The target is Transposase C of IS166, a homeodomain protein from Enterobacteriaceae. An antibody Fv is modelled against a largely polar stretch of helix and the loop that follows it.

Target: MNNELLDDIELLKAMLRKQQSRLRQYVCQVAGYEQEIERLKAQLDRLRRMLFGQSSEKKRHKLENQIRQAEKRLSELENRLNTARNLLEDASSVTDSPDTSPPSENPIASKPESPG

Starting Fv: VH: EVQLQESGPSLVKPSQTLSLTCSVTGDSVTSGASSWIRKFPGNKLEYMGYIRRTGEIYYHPSLKSRISITRDTSKNQYYLQLNSVTTEDTATYYCARGRGEYWGQGTSVTVSS VL: DIVLTQSPATLSVTPGDSVSLSCRASQSVSQFLHWYQQKSHESPRLLIKYAKISVSGIPSRFSGSGSGTDFTLSINSVETEDFGMYFCQQNYSQSPTFGGGTKLEIK

In silico complex, binder last:
Amino acid sequence: MNNELLDDIELLKAMLRKQQSRLRQYVCQVAGYEQEIERLKAQLDRLRRMLFGQSSEKKRHKLENQIRQAEKRLSELENRLNTARNLLEDASSVTDSPDTSPPSENPIASKPESPG
Amino acid sequence: EVQLQESGPSLVKPSQTLSLTCSVTGDSVTSGASSWIRKFPGNKLEYMGYIRRTGEIYYHPSLKSRISITRDTSKNQYYLQLNSVTTEDTATYYCARGRGEYWGQGTSVTVSS
Amino acid sequence: DIVLTQSPATLSVTPGDSVSLSCRASQSVSQFLHWYQQKSHESPRLLIKYAKISVSGIPSRFSGSGSGTDFTLSINSVETEDFGMYFCQQNYSQSPTFGGGTKLEIK
């Protein structure tokens, strides 16, 4: 009689562990993207100040290219942060019976491209 | 059971501010994302913006200069404010929660002189 | 903005037919593509989340497939209550967008 209850309890524990692991994964991704985005915004602010004060025509062109590259990377990171936040919010929901795990388009570990 | 209800004016004059309220029952406004979506004549849908459960806010870029989304946890409500409306803002306005699991009935708003 | 192009714009069918509705994204949205149904004078209803995951309470005749830029909603053996508008929606980018919709109507 109690064997069915024990099996049910172990199934629920396994489901809870899977949920907790998923939550930890998304929390780490969100934190990593937030950190890299702040670093990249600071870099953009520096590059824009350097461009504003630069009178050399050749050096201004180089800075404009660097700014464009950094803006593209920032847009990519903002999308990744957005998707990680969407997944974290869904994983925090109590009740989806189907596995809501996305495919393996998670970013490479948060090792930012150093623009400098 | 979660229920959403939009309320506000059905007619607004150009240049005025459109203010809508979404009343939430059966759940807290802080337990999930809260969004505003509108449907134009011709069945075109626009995601206007949202506030995440953690408080982060997003606005559609075309609306960013004139939209505000806020919430009041004590009343369990969240709000849309759209400034400087034109006839192009005529639409049915929906509040929605989560990934769109819960929607209000929608409220028809006409912008006309 | 990521543009979602739905085709066909209108699909006329007889109950019992099986149909496929297409949604194509202007850039990859990975699996962050969702399907909604909206019948006349009703609010939208979420059918499929993350391209392929059925929402609780949705009939099993609805299924989704695809990833990246090409997505399909399939309805196996259309029933009379299935007629209406179908929209895809992406939340990959910060600016969520909807497709233009496909109208499913009785032939």

All structures and changes in binding described here are computed predictions, with nothing measured at the bench. Numbering is sequential along each chain, and antibody residues are always marked heavy or light.

At the start, heavy Arg52 hydrogen bonds to target Asn82 and Asn86 and pairs with Glu89. Heavy Glu56 and heavy Arg99 form salt bridges to target Arg85 and Asp90, respectively. Light-chain aromatics cover target Thr83 and Leu87, while the CDR-L3 backbone gathers around Asn82.

## Variant 1

Heavy G32D/R53Y/E56R with light S30Y ranks far worse than the starting sequence. Heavy E56R puts a positive charge beside target Arg85, and heavy G32D a negative one near target Glu89. Repulsion is plausible, but the variant has no reliable pose in which to check it.

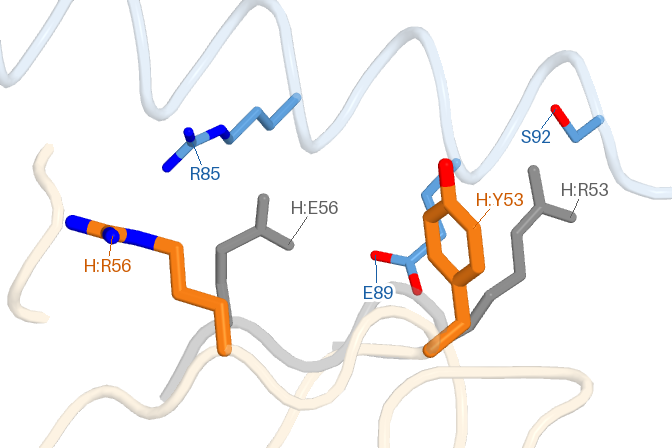
Heavy R53Y/E56R overlaid on the parent pose, with old side chains gray, new ones orange, and target Arg85, Glu89 and Ser92 blue. Each close-up shows one of several predicted models, with close polar atoms joined by dashes; the text counts only contacts that most of the models share.

## Variant 2

Heavy A33H/R53S with light S93L is predicted to be strongly deleterious. All three original residues hydrogen bond through their backbones, the heavy pair to target Glu89 and light Ser93 to target Asn82. Such bonds can survive substitution, so these contacts do not readily explain the loss.

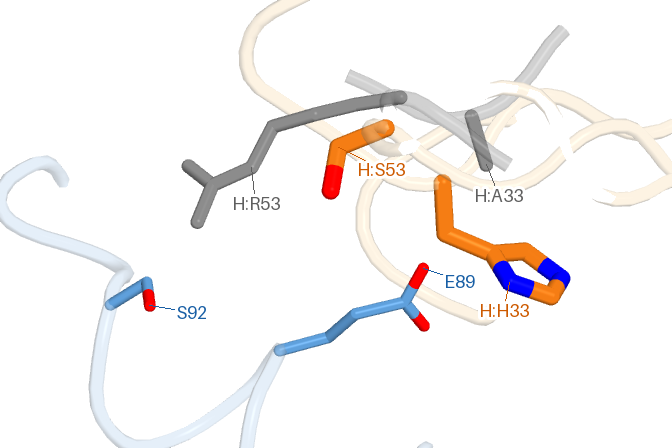
Heavy A33H/R53S beside target Glu89 and Ser92.

## Variant 3

With heavy G32A/R53W and light S93R, predicted affinity decreases sharply. Tryptophan may fit poorly where heavy Arg53 meets target Glu89 and Ser92, although the new contacts are uncertain and any of the three mutations could be responsible.

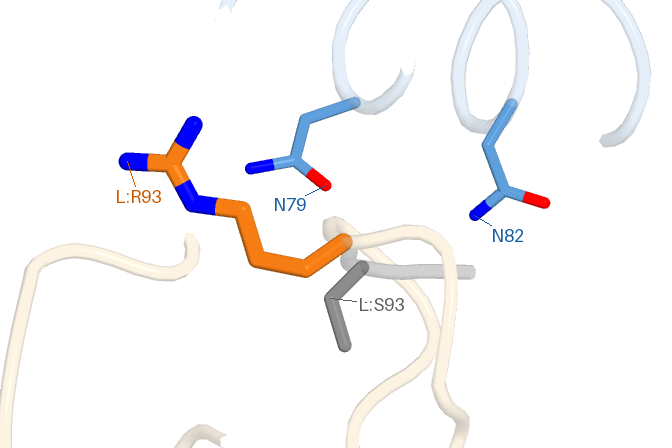
Light S93R on the parent pose, near target Asn79 and Asn82.

## Variant 4

Heavy R99Y with light I53V/S54G/Y92R is predicted to destabilize the complex severely. Light Tyr92 lies against target Asn79 and Thr83, and a flexible, charged arginine may be a poor substitute for its ring. Heavy R99Y also removes a salt bridge to target Asp90, though that need not be the cause.

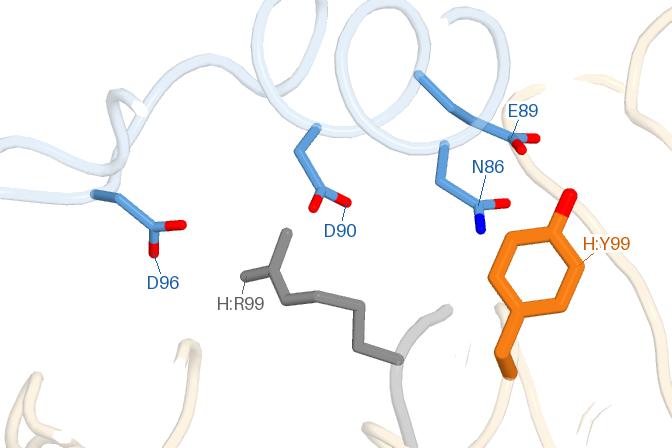
Heavy R99Y on the parent pose, with target Asn86, Glu89, Asp90 and Asp96.

## Variant 5

Light S28R/F32I/I53F ranks far below the parent sequence. Light Phe32 spans target Thr83 and Leu87, one helical turn apart, and isoleucine may not cover both. Light I53F also adds bulk near target Thr100, with unknown effect.

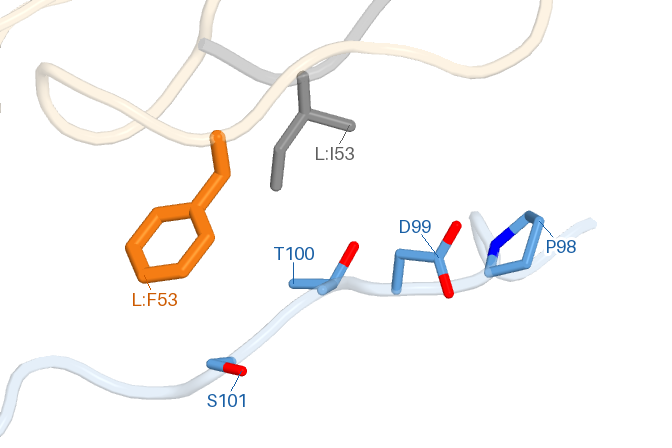
Light I53F alongside target Pro98, Asp99, Thr100 and Ser101.

## Variant 6

Heavy E56I/Y58S/R99Q is predicted to be beneficial and becomes the parent sequence. Heavy Ile56 gives up the salt bridge to target Arg85 but still rests against it, as a nonpolar side chain can along an arginine's aliphatic stem. Heavy position 58 makes no persistent contact before or after.

Heavy Gln99 lets go of target Asp90, which now pairs with light Lys49, and light Gln31 loses its contact with target Pro103. The two original salt bridges therefore seem dispensable here, perhaps partly because target Asp90 finds another partner. No single mutation can be credited.

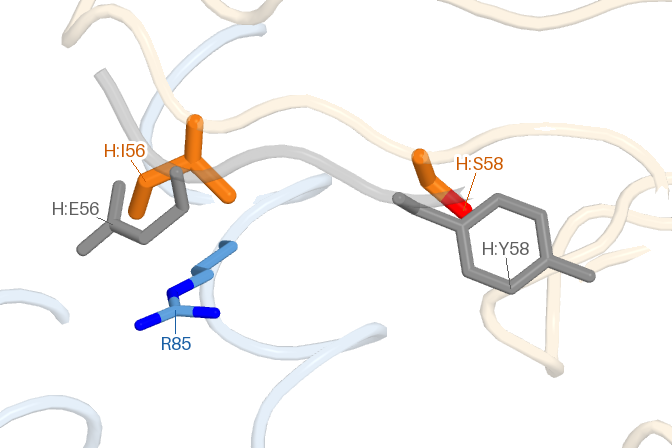
Heavy E56I/Y58S next to target Arg85.

## Variant 7

Light F32I/Y50S/Y92W is predicted to be highly damaging relative to the new parent sequence. The three original rings cover target Asn79, Thr83 and Leu87, and light Tyr50 also hydrogen bonds to target Asp90. Removing two rings and enlarging the third probably spoils the fit along the helix.

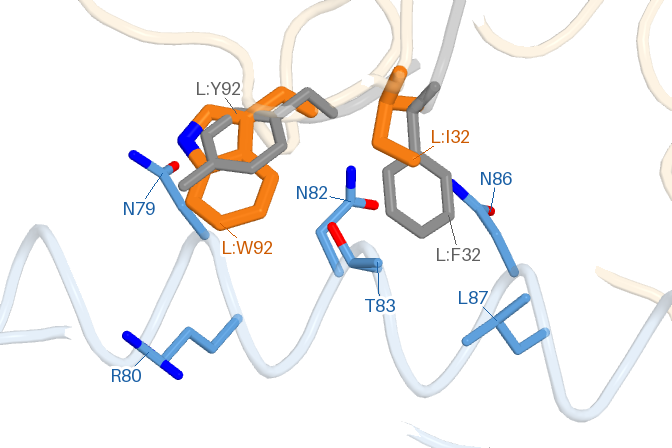
Light F32I/Y92W facing target Asn79, Asn82, Thr83 and Leu87.

## Variant 8

Light S28A/Y92P/Q94I lowers predicted affinity steeply. Light Tyr92 bonds to target Asn82 through its backbone, and light Gln94 leans on the same residue. Proline both removes the aromatic surface and restricts the backbone, which could distort this part of CDR-L3.

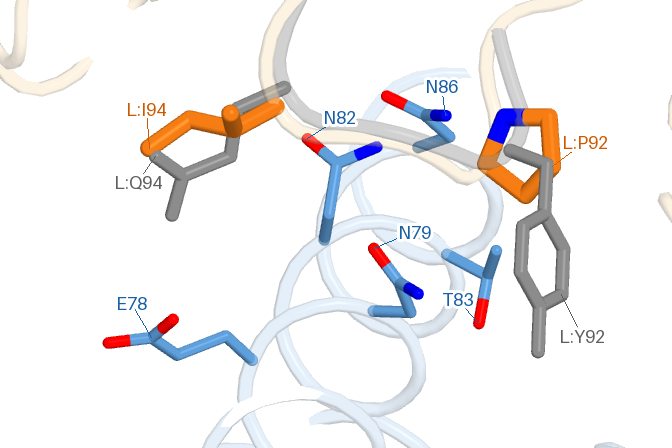
Light Y92P/Q94I on the parent pose, near target Asn79, Asn82 and Thr83.

## Variant 9

Heavy R52H/T54S with light S28G/F32L ranks much worse. Heavy Arg52 reaches target Asn82, Arg85, Asn86 and Glu89 at once. Histidine, shorter and mostly neutral, is unlikely to sustain that network, and losing the light Phe32 ring may add to the cost.

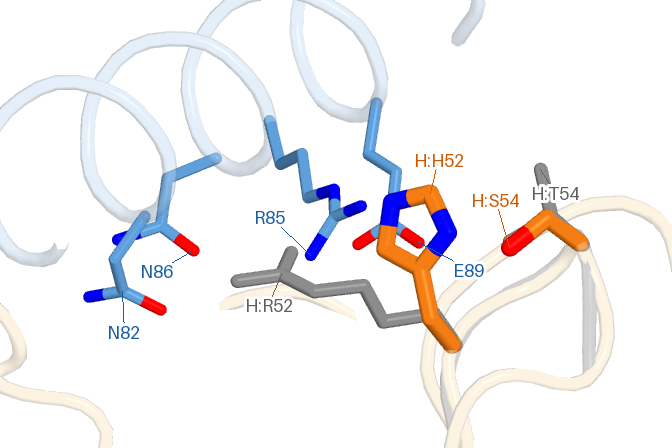
Heavy R52H/T54S on the parent pose, with target Asn82, Arg85, Asn86 and Glu89.

## Variant 10

For heavy R52Y/R53E with light Y50W/Y92S, the prediction is strong destabilization. Two positive charges near target Glu89 disappear and a negative one arrives, which should suit that glutamate poorly. Two light-chain tyrosines on the helix change as well, so the cause cannot be narrowed down.

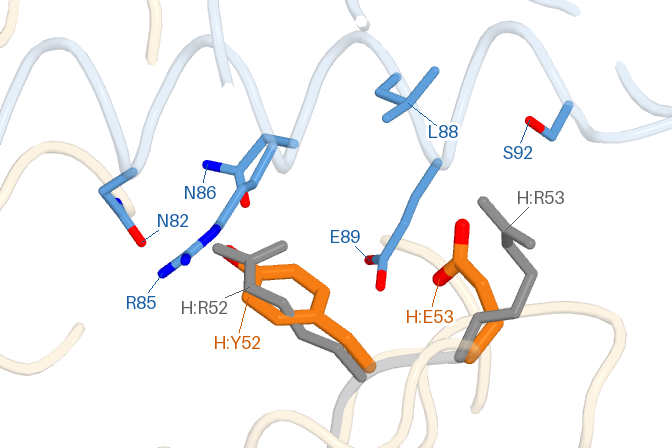
Heavy R52Y/R53E on the parent pose, beside target Asn82, Asn86, Glu89 and Ser92.

## Variant 11

Heavy R52G with light I53E/S93A is predicted to be severely deleterious. Glycine offers nothing to replace the arginine's bonds to target Asn82, Asn86 and Glu89. That seems the likeliest cause, since light Ile53 has no stable contact in this parent and light Ser93 bonds through its backbone.

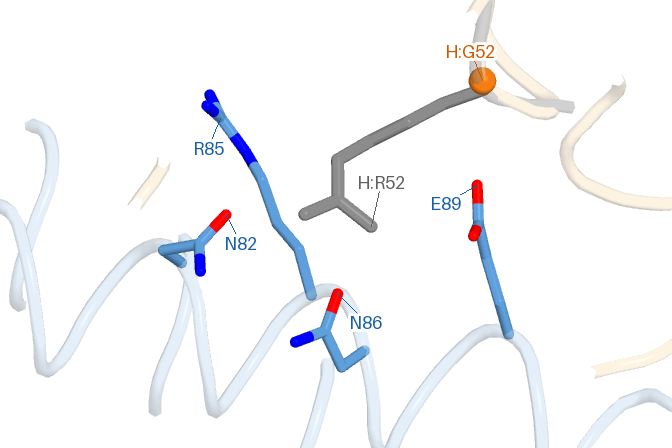
Heavy R52G on the parent pose, opposite target Asn82, Arg85, Asn86 and Glu89.

## Variant 12

Heavy E101K with light S30E/N91F/Q94K ranks worse. Light Phe91 keeps the backbone bonds to target Asn82 and Asn86, and light Lys94 still touches Asn82. Heavy E101K removes a negative charge near target Asp90, while light Glu30 gains a salt bridge to target Arg80 where the serine was idle.

Elsewhere, heavy Gln99 reaches the backbone of target Asn86 and light Ile53 meets target Thr100, but light Lys49 loses its bridge to target Asp90. That loss may outweigh the gains, though the contacts alone do not settle it.

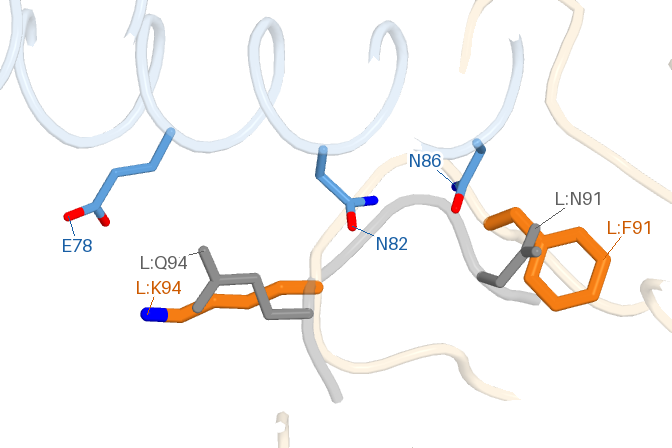
Light N91F/Q94K with target Glu78, Asn82 and Asn86.

## Variant 13

With light Y50W/S54M/Y92M/S93F, predicted affinity falls a long way. Light Tyr50 combines packing against target Leu87 with a hydrogen bond to Asp90, a geometry tryptophan may not reproduce. The light Tyr92 ring over target Asn79 and Thr83 is lost too.

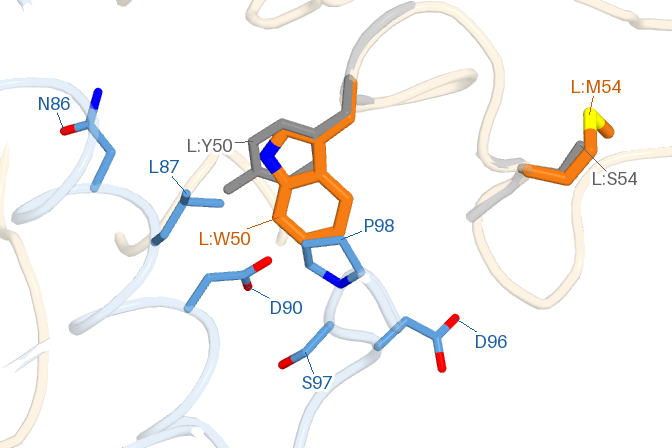
Light Y50W/S54M on the parent pose, near target Leu87, Asp90 and Asp96.

## Variant 14

Light K49Q/Y50L/S56Y is predicted to be very damaging. The first two mutations remove the charge and the hydroxyl that engage target Asp90, whereas light Ser56 has no lasting contact to lose. Leaving that carboxylate without partners is a reasonable explanation, although the variant cannot be placed reliably.

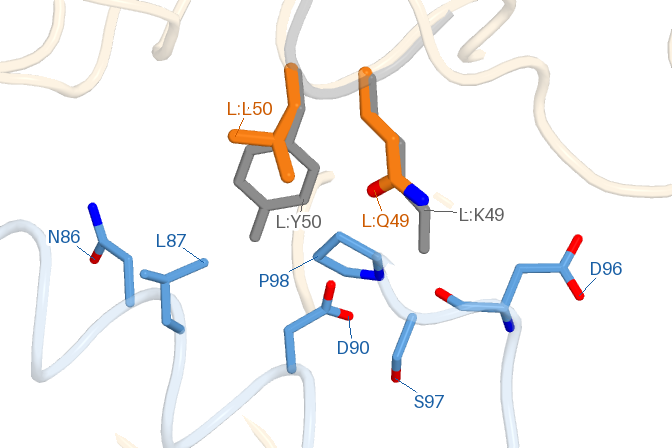
Light K49Q/Y50L on the parent pose, with target Asn86, Leu87 and Asp90.

## Variant 15

Heavy R52H/R53Y with light S54K/Y92L ranks far worse than the parent sequence. Again both arginines near target Glu89 are replaced, along with the ring against target Asn79 and Thr83. Aromatic residues in CDR-H2 presumably lack the reach and charge of the arginines.

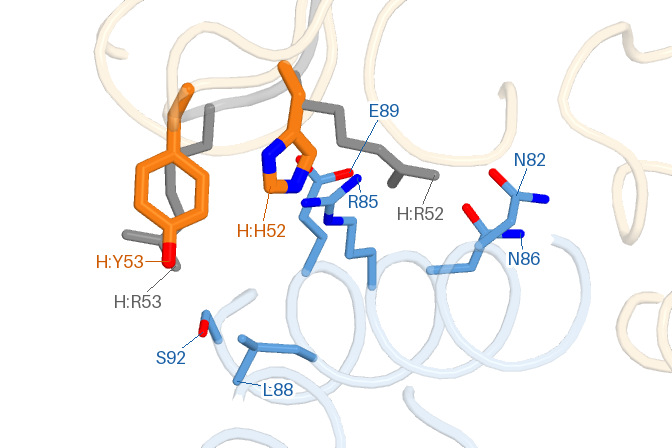
Heavy R52H/R53Y on the parent pose, facing target Asn82, Asn86, Glu89 and Ser92.

## Variant 16

Heavy Y50F/R52G with light F32G/K49N is predicted to destabilize the complex greatly. Heavy Y50F deletes a hydroxyl that bonds to target Asn82. The other mutations strip away the heavy Arg52 network, the ring over target Thr83 and Leu87, and the salt bridge to target Asp90, so the damage is probably shared.

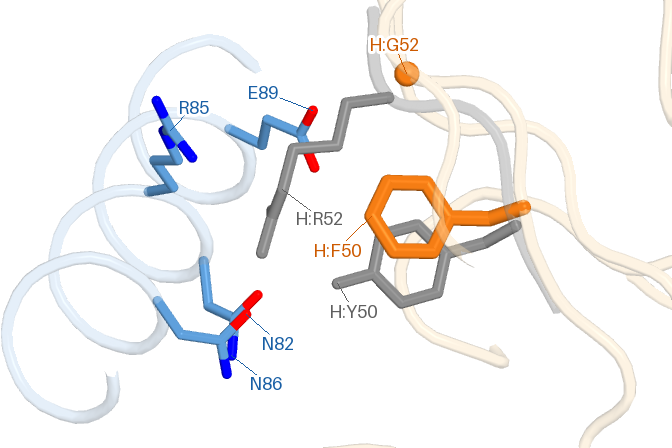
Heavy Y50F/R52G on the parent pose, near target Asn82, Arg85, Asn86 and Glu89.

## Variant 17

Heavy A33F/G98N/E101L with light V55L is predicted to be advantageous and is carried forward. Heavy Phe33 packs against target Glu89, which the alanine only grazes. Heavy Leu101 replaces a glutamate close to target Asp90 and contacts target Thr95, plausibly trading repulsion for packing. Heavy Asn98 and light Leu55, at positions previously out of regular contact, just brush target Ser93 and Ser97, respectively.

The pose shifts, and heavy Gln99 now lies against target Asn86, hydrogen bonding to its backbone and to Asp90. The gain belongs to the four mutations together and may owe something to this repositioning.

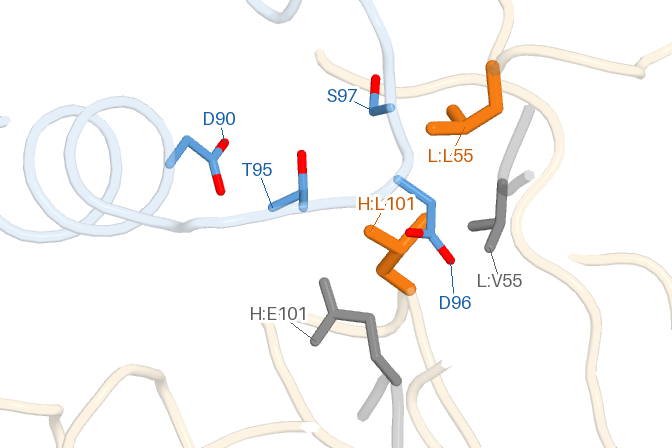
Heavy E101L and light V55L among target Asp90, Thr95, Asp96 and Ser97.

## The design and its site

The best design carries heavy A33F/E56I/Y58S/G98N/R99Q/E101L and light V55L. It ranks far better than the start, and its interface is predicted with moderate confidence.

Final Fv: VH: EVQLQESGPSLVKPSQTLSLTCSVTGDSVTSGFSSWIRKFPGNKLEYMGYIRRTGIISYHPSLKSRISITRDTSKNQYYLQLNSVTTEDTATYYCARNQGLYWGQGTSVTVSS VL: DIVLTQSPATLSVTPGDSVSLSCRASQSVSQFLHWYQQKSHESPRLLIKYAKISLSGIPSRFSGSGSGTDFTLSINSVETEDFGMYFCQQNYSQSPTFGGGTKLEIK

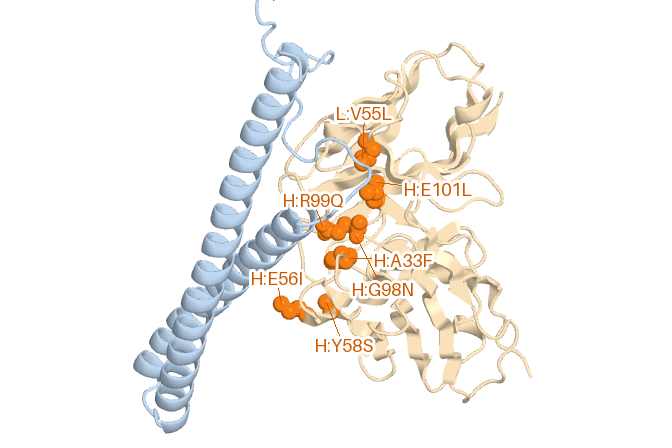
The whole complex, with the target pale blue, the Fv pale orange and side chains that differ from the start as orange spheres.

The predictions favor a binder that satisfies the polar run of target Asn82, Asn86, Glu89 and Asp90. That means a long, positive hydrogen-bond donor at heavy Arg52, a hydroxyl at heavy Tyr50, and an undistorted backbone at light positions 91 to 93. Target Asp90 is best served by light Lys49, light Tyr50 and a neutral amide at heavy Gln99. Alongside, the rings of light Phe32, light Tyr50 and light Tyr92 cover target Asn79, Thr83 and Leu87.

Around that core, the predictions favor nonpolar packing: heavy Phe33 on target Glu89, heavy Ile56 on target Arg85 and heavy Leu101 on target Thr95. They argue against replacing heavy Arg52 or heavy Arg53, resizing the light-chain rings, leaving target Asp90 unpaired, or placing like charges beside target Arg85, Glu89 or Asp90. Every variant changes several residues, so each of these preferences remains an inference from combinations.